# Editing a minibinder against Halanaerobium GHMP kinase

The target is GHMP kinase from Halanaerobium.

Target sequence: MQEVILRVPGSCGELVQGTINGQDFLISCPINLYTKVKAKLVDYKLGENKVLINQKAPKTKAAVKKLLQLYNFKSKVELEIDSELKAGIGMASSTADISAATAAVMLLVKGEINFDLLKNICLSLEPTDSVFLEGIRFFDHRQGKKDFLLAEAPELDILIFKEKGIVDSINFNQTQKLEALNDLKSLEVKKALEFVIQGLKTNDKQLLAKGATISSLAHQNILFKKNLDKVLKLIQNKKEVYGLNIAHSGTLIGVLIAKNFKAKNLVERIKKNTELEYLNRVQMISGGLERKIFNGRSTSTWRKIARNSSSK

Starting binder sequence: MSEREEAKEFVRALIKNAKRDLKRAEDELANSGGSSEKRRERIERKISFNKTYLEILREWLRQL

Predicted starting complex, target first:
Amino acid sequence: MQEVILRVPGSCGELVQGTINGQDFLISCPINLYTKVKAKLVDYKLGENKVLINQKAPKTKAAVKKLLQLYNFKSKVELEIDSELKAGIGMASSTADISAATAAVMLLVKGEINFDLLKNICLSLEPTDSVFLEGIRFFDHRQGKKDFLLAEAPELDILIFKEKGIVDSINFNQTQKLEALNDLKSLEVKKALEFVIQGLKTNDKQLLAKGATISSLAHQNILFKKNLDKVLKLIQNKKEVYGLNIAHSGTLIGVLIAKNFKAKNLVERIKKNTELEYLNRVQMISGGLERKIFNGRSTSTWRKIARNSSSK
Amino acid sequence: MSEREEAKEFVRALIKNAKRDLKRAEDELANSGGSSEKRRERIERKISFNKTYLEILREWLRQL
Repeated sequence: MQEVILRVPGSCGELVQGTINGQDFLISCPINLYTKVKAKLVDYKLGENKVLINQKAPKTKAAVKKLLQLYNFKSKVELEIDSELKAGIGMASSTADISAATAAVMLLVKGEINFDLLKNICLSLEPTDSVFLEGIRFFDHRQGKKDFLLAEAPELDILIFKEKGIVDSINFNQTQKLEALNDLKSLEVKKALEFVIQGLKTNDKQLLAKGATISSLAHQNILFKKNLDKVLKLIQNKKEVYGLNIAHSGTLIGVLIAKNFKAKNLVERIKKNTELEYLNRVQMISGGLERKIFNGRSTSTWRKIARNSSSK
Repeated sequence: MSEREEAKEFVRALIKNAKRDLKRAEDELANSGGSSEKRRERIERKISFNKTYLEILREWLRQL
């Protein structure tokens, strides 16, 4: 195999973020915006640099180098990264880049993807979202100690907004204060999780978004978003507008809506009554890796790559 | 631990907590003599929610 093209979705933040019985977790919200990676073998050897990438991507380069070392692979690989995701706002752009590139090289070199190895390589470099794993997941983003499927994504769209300005990470990192704030929100996190699980399992978008809204409001004590309450007021009493969610460490605010809802007036009202920037309307999807399959002519499709051990 | 076994442990913990919440709500209803009709209806809705949630969790566990 000389060339492989894969994609991984980003996310619009989380449906639930928090800690349950000392276990940190996210239930991320994958969306239909992607990082695409093309990986290919390069035939000649030029010194020490075995990984070429079309942009500065030090974590992605480190991940692929670690993989090639584990494989004892001697040839050079070239990577092209093309992302629709904005970095640094909670779209899981870094996870999508790293996982797509690493998985593309796995497929290029071994003809298959080891999902446990992929997860462990990503986690060795940073806290990691579950966007490259199938479905909607309960996932330990820090250590990967919990990782399992909750459900497939329901049919809904998301209006993506972001805060203008900078998250004050210095004040956010006060350990003693942060631990006390996490304790205060533990009941709200439990309630949000119950609503989200029931909503996912029964395909109840209202209940799902109720849970996501509770989780988002509970997180205000940890990372305050000054426009969140304003958005909540503006979306009330509209049956096609289910609720809102946030990125746990970024600037995103998502508004969860019915796929058939005509959102133009709501978007304009939010823009006029808040300091938020509107980015896009997207679809919530189930996560996972997809590879590009060429259909002979100039046409192609995307196909999900299943975990190899799913039958056991 | 496999993904399936992790999910089973997680669901069992949720069932335990939902049973506790249901029992607490049932005791609250039993002790609600003299309470307003609206308060009793709120407690009954909590009981109904936890019963439905338990049914969902038990089915999920069975399928794992």

All structures here are computer models, and every effect on binding is predicted from them rather than measured.

## Mutant 1: F10A+W60Y

Predicted affinity (F10A+W60Y): a steep decline from the parent sequence, which is the starting binder until a mutant improves on it. Binder F10 rests against target F138, F148, L193 and I197, and binder W60 against target L150, I197 and K201. The mutant cannot be placed reliably, perhaps because smaller side chains leave this largely hydrophobic patch poorly covered.

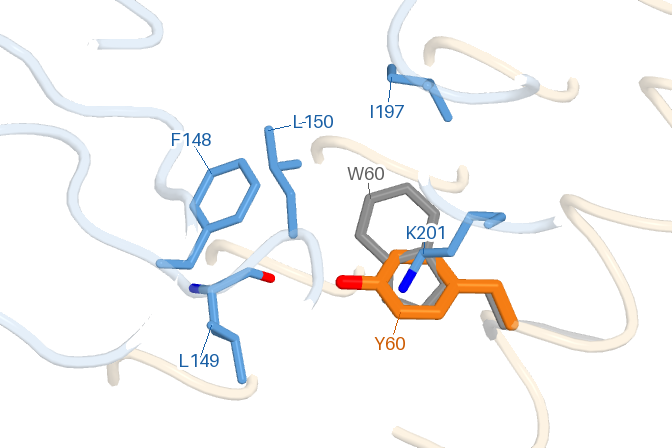
W60Y on the parent pose near target F148, L150, I197 and K201, with the old side chain gray, the new one orange and target residues blue. Throughout, dashed lines are the polar contacts of just the one model drawn; the text counts only contacts that most of the models share.

## Mutant 2: D21L+Y53W+I56L

The modelled interaction of D21L+Y53W+I56L loses much strength against the parent sequence. Originally, D21 forms a salt bridge with target K190, Y53 lies against target E194 and I197, and I56 meets target Q198, K201 and T202. No dependable arrangement emerges afterward. Leucine cannot keep the charge pair, and the reshaped side chains on helix 2 may fit poorly.

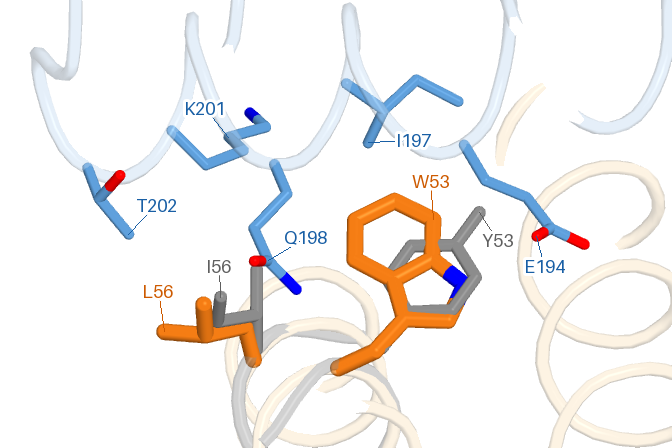
Y53W+I56L on the parent pose, with target E194, I197, Q198, K201 and T202.

## Mutant 3: E3D+E6R

E3D+E6R is likely a major setback for predicted binding. On helix 1, E3 pairs with target R137 and R307, touches target F148 and hydrogen-bonds to the backbone of target L149. E6 lies against target K146 and bonds to the backbone of target D147. The mutant's position is uncertain; aspartate may reach too short a distance, while arginine brings positive charge near a lysine.

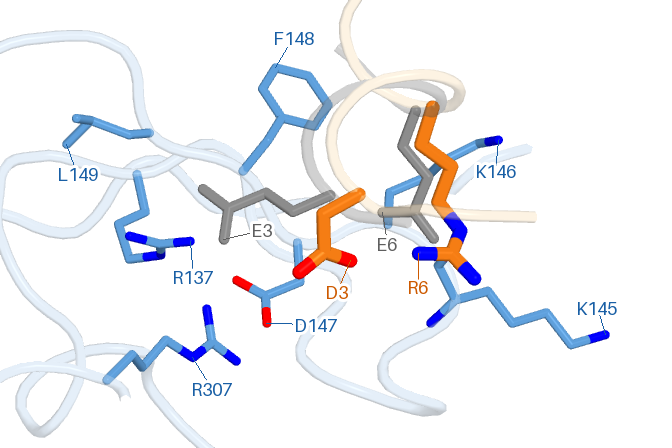
E3D+E6R on the parent pose, with target R137, K146, D147, L149 and R307.

## Mutant 4: E3P+F49D

The E3P+F49D mutant is expected to bind far more weakly than the parent sequence. P3 gives up the glutamate's salt bridges and hydrogen bond, only grazing target F148. On helix 2, F49 covers target F195 and Q198, whereas D49 just brushes Q198. Binder E6 also loses its backbone bond, and F10 its contact with target L193, suggesting that the disruption spreads.

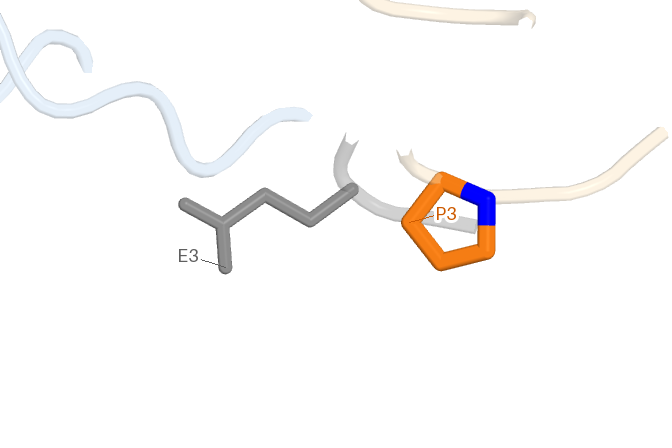
E3P with the old binder laid onto the new pose and no target residue close enough to draw.

## Mutant 5: I56Y+W60H

Predicted affinity (I56Y+W60H): a sharp drop from the parent sequence. I56 and W60 sit a helical turn apart and share target K201. The mutant has no trustworthy placement. Tyrosine may crowd the isoleucine's site, while histidine offers target L150 and I197 less nonpolar surface than tryptophan does.

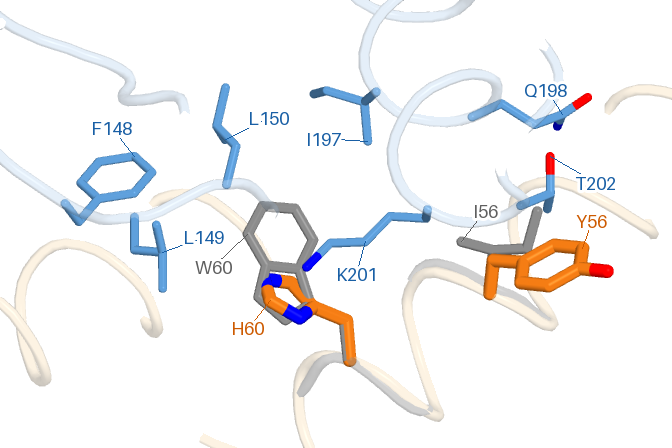
I56Y+W60H on the parent pose, with target L150, I197, Q198, K201 and T202.

## Mutant 6: A7F+F49V

The computed interaction of A7F+F49V is much weaker than that of the parent sequence. Binder A7 sits directly against target F148, where a ring may not fit. Valine at binder position 49 may have the opposite problem, falling short of target F195 and Q198. The model is too uncertain to confirm either idea.

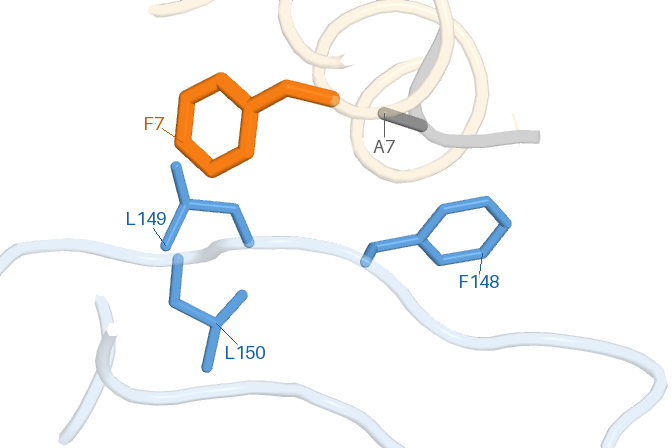
A7F beside target F148, L149 and L150.

## Mutant 7: E3Q+Y53D

E3Q+Y53D is predicted to be a large setback. No convincing complex forms, so only the old contacts offer clues. Glutamine keeps the length of E3 but lacks the charge that complements target R137 and R307. Y53D replaces a ring lying against target I197 with an acid that target E194 could repel.

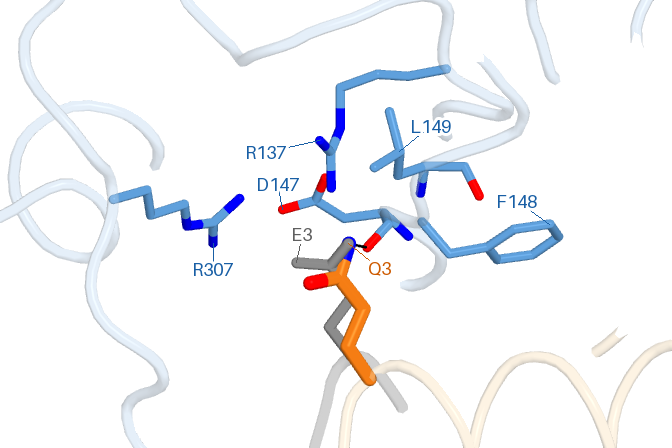
E3Q beside target R137, D147, F148, L149 and R307.

## Mutant 8: E9G+W60F

E9G+W60F should, by prediction, bind much less tightly than the parent sequence. E9 only skims target K146, and G9 makes no lasting contact. F60 keeps the tryptophan's partners, yet the binder shifts: E3 leaves target F148, and both E3 and E6 lose their bonds to the target backbone. Glycine may loosen helix 1, or the smaller ring may seat the binder differently.

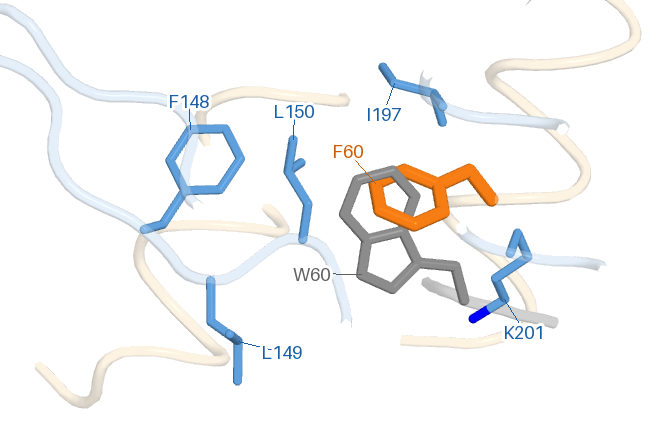
W60F beside target F148, L150, I197 and K201.

## Mutant 9: F10R+L57S+W60E

Predicted affinity (F10R+L57S+W60E): far below the parent sequence. All three original residues meet target I197, though L57 does so only lightly. The mutant finds no reliable position, plausibly because charged replacements for F10 and W60 are costly to bury against a hydrophobic surface.

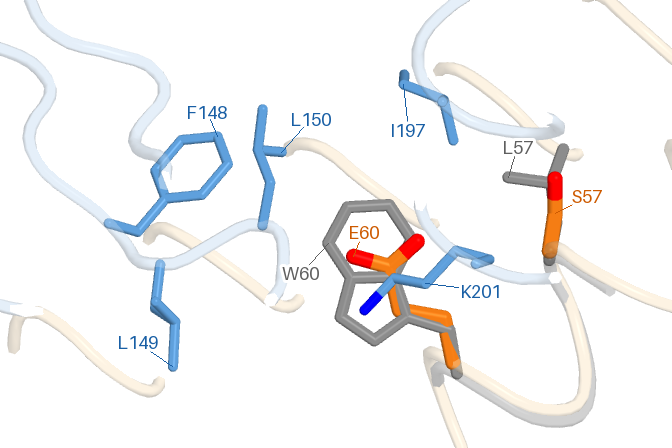
L57S+W60E on the parent pose, with target F148, L150, I197 and K201.

## Mutant 10: N17W+L57Y

The modelled interaction of N17W+L57Y weakens greatly relative to the parent sequence. N17 has no stable partner, whereas W17 reaches target I20, K190, L193 and E194. Y57 hydrogen-bonds to target Q198, and E6 gains contact with target F148. However, binder F49 leaves target F195 and Q198, and Y53 leaves target E194. These losses along helix 2 may outweigh the gains.

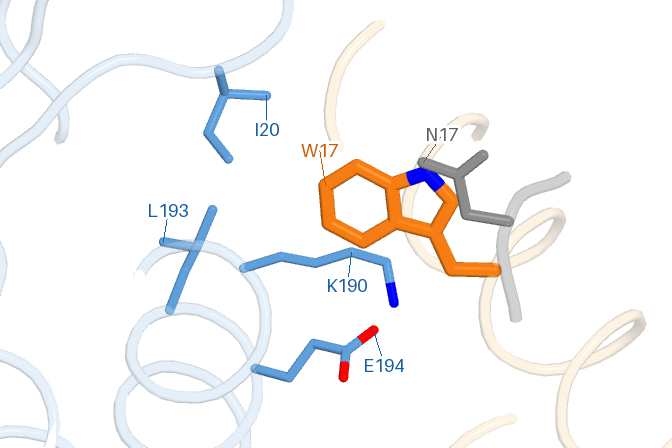
N17W beside target I20, K190, L193 and E194.

## Mutant 11: E3L+N17L+F49V

E3L+N17L+F49V is likely a severe setback for computed affinity. Unlike E3 and F49, neither L3 nor V49 stays in contact, and L17 merely grazes target N21 and K190. The binder moves, costing E6 its backbone bond and pulling F10 off target L193 and I197. Losing an anchor on each helix could explain the movement.

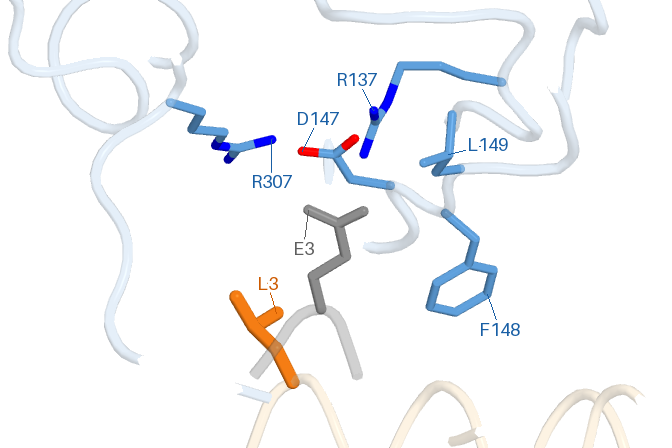
E3L beside target R137, D147, F148, L149 and R307.

## Mutant 12: E6R+Y53I

The E6R+Y53I mutant is expected to show far weaker binding than the parent sequence. Its placement is unresolved. Arginine again risks repulsion from target K146, and branched isoleucine may not reproduce the flat contact that Y53 makes with target E194 and I197.

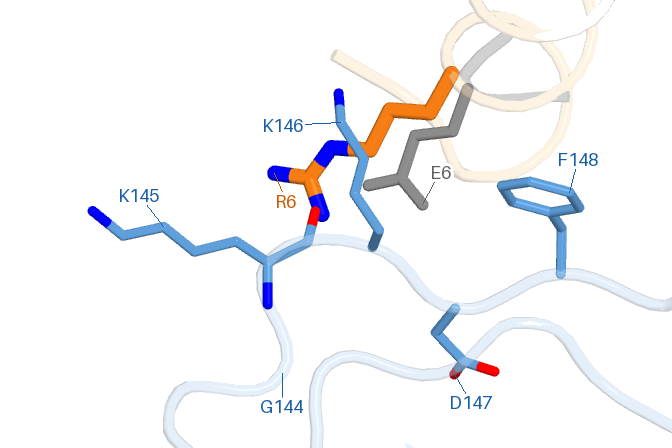
E6R on the parent pose, with target K145, K146, D147 and F148.

## Mutant 13: E6Q+Y53F

Predicted affinity (E6Q+Y53F): an improvement over the parent sequence. Q6 retains the contact with target K146 and the bond to the backbone of target D147, so neither appears to need a negative charge. F53 keeps target E194 and I197 and adds Q198; dropping the hydroxyl may let the ring settle more closely. The contributions cannot be separated, and both edits enter the parent sequence.

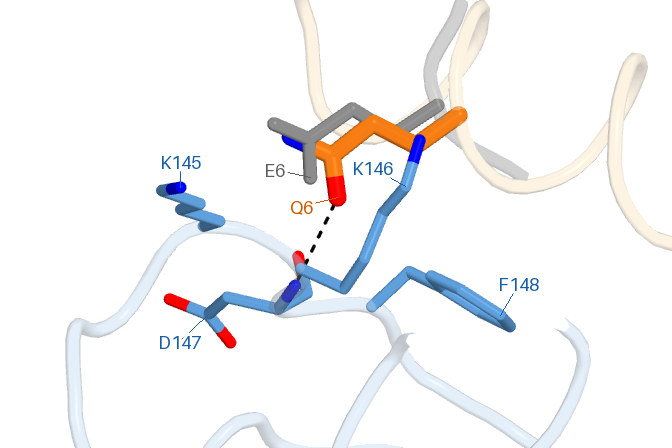
E6Q beside target K145, K146, D147 and F148.

## Mutant 14: E9Q+F10Y+T52S

The computed interaction of E9Q+F10Y+T52S loses much strength against the new parent sequence. There, E9 forms a salt bridge with target K146, F10 occupies the hydrophobic patch, and T52 leans on target Q198. The mutant cannot be positioned with confidence. A lost charge, a buried hydroxyl or a missing methyl group could each contribute.

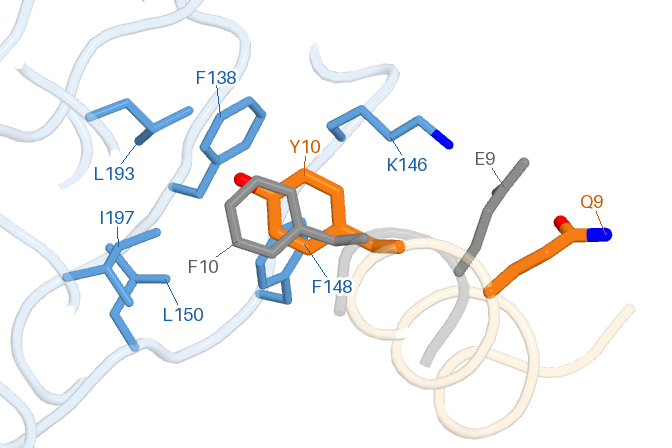
E9Q+F10Y on the parent pose, with target F138, K146, F148, L193 and I197.

## Mutant 15: M1K+S48V

M1K+S48V is likely a wash for predicted binding. Neither binder position 1, in the terminal loop, nor position 48, on helix 2, holds a contact with the target before or after, which fits the result. The parent sequence stays unchanged.

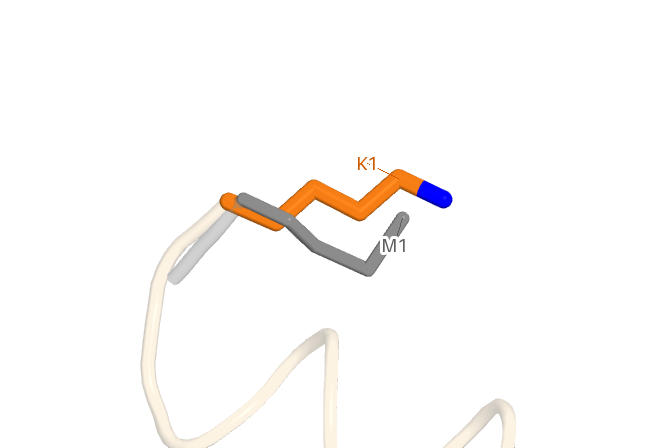
M1K, with no target residue near enough to draw.

## Mutant 16: E3I+F53K

E3I+F53K is expected to bind far more weakly than the parent sequence. No credible pose results. Isoleucine cannot replace the salt bridge from E3 to target R137. Although lysine could in principle pair with target E194, it lacks the ring that F53 lays across target E194, I197 and Q198.

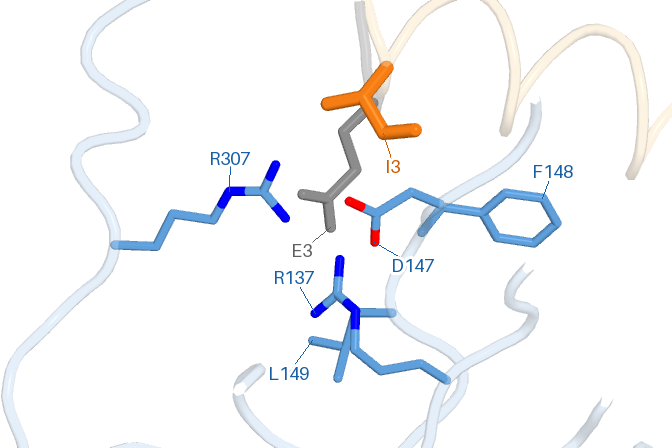
E3I on the parent pose, with target R137, F148, L149 and R307.

## Mutant 17: M1K+N17S+N50Y

Predicted affinity (M1K+N17S+N50Y): a gain over the parent sequence. K1 remains without a steady partner. N17 brushes target K190 in the parent, and S17 lightly touches both K190 and E194 of the target. The clearest change is on helix 2, where unengaged N50 becomes a tyrosine that rests against target E194 and hydrogen-bonds to it. This could explain the gain, but no mutant isolates it. All three edits are kept.

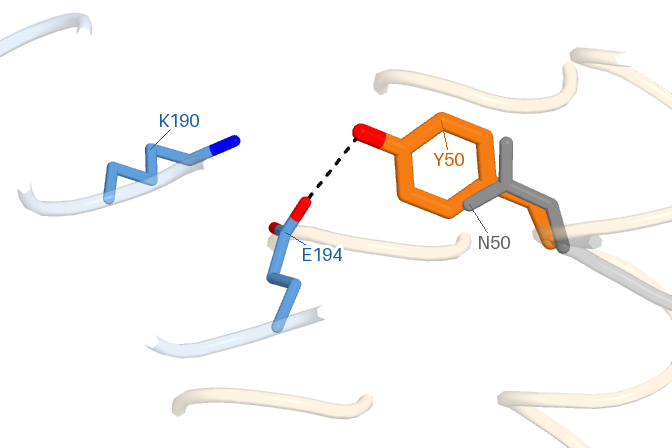
N50Y beside target K190 and E194.

## Final design: M1K+E6Q+N17S+N50Y+Y53F

Mutant 17 is the best design overall, with a confidently modelled interface and far better predicted binding than the start.

Final sequence: KSEREQAKEFVRALIKSAKRDLKRAEDELANSGGSSEKRRERIERKISFYKTFLEILREWLRQL

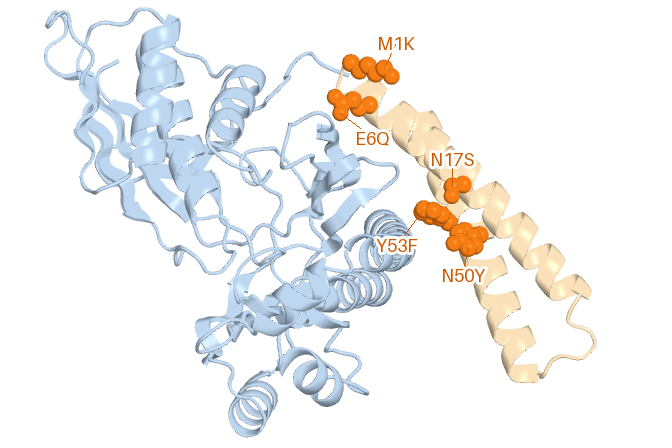
The final complex, with the target pale blue, the binder pale orange and side chains that differ from the start as orange spheres.

## What the target wants from a binder

On helix 1, the predictions favor glutamate at position 3 for target R137 and R307, glutamine at 6 for the backbone of target D147, a small residue at 7, and phenylalanine at 10 for target F138, F148, L193 and I197. Acids at 9 and 21 pair with target K146 and K190.

On helix 2, they favor broad nonpolar coverage. Binder F49, F53 and I56, joined by T52, line the target helix from E194 to T202, with F49 also reaching target L207. W60 spans target L150 and K201, while Y50 offers target E194 both a ring and a hydrogen bond.

Because edits always come in groups, the warnings are inferences. The predictions disfavor replacing binder E3, putting arginine at 6, shrinking or charging the aromatic residues at 10, 49, 53 and 60, and adding bulk that wins new contacts at the expense of existing ones.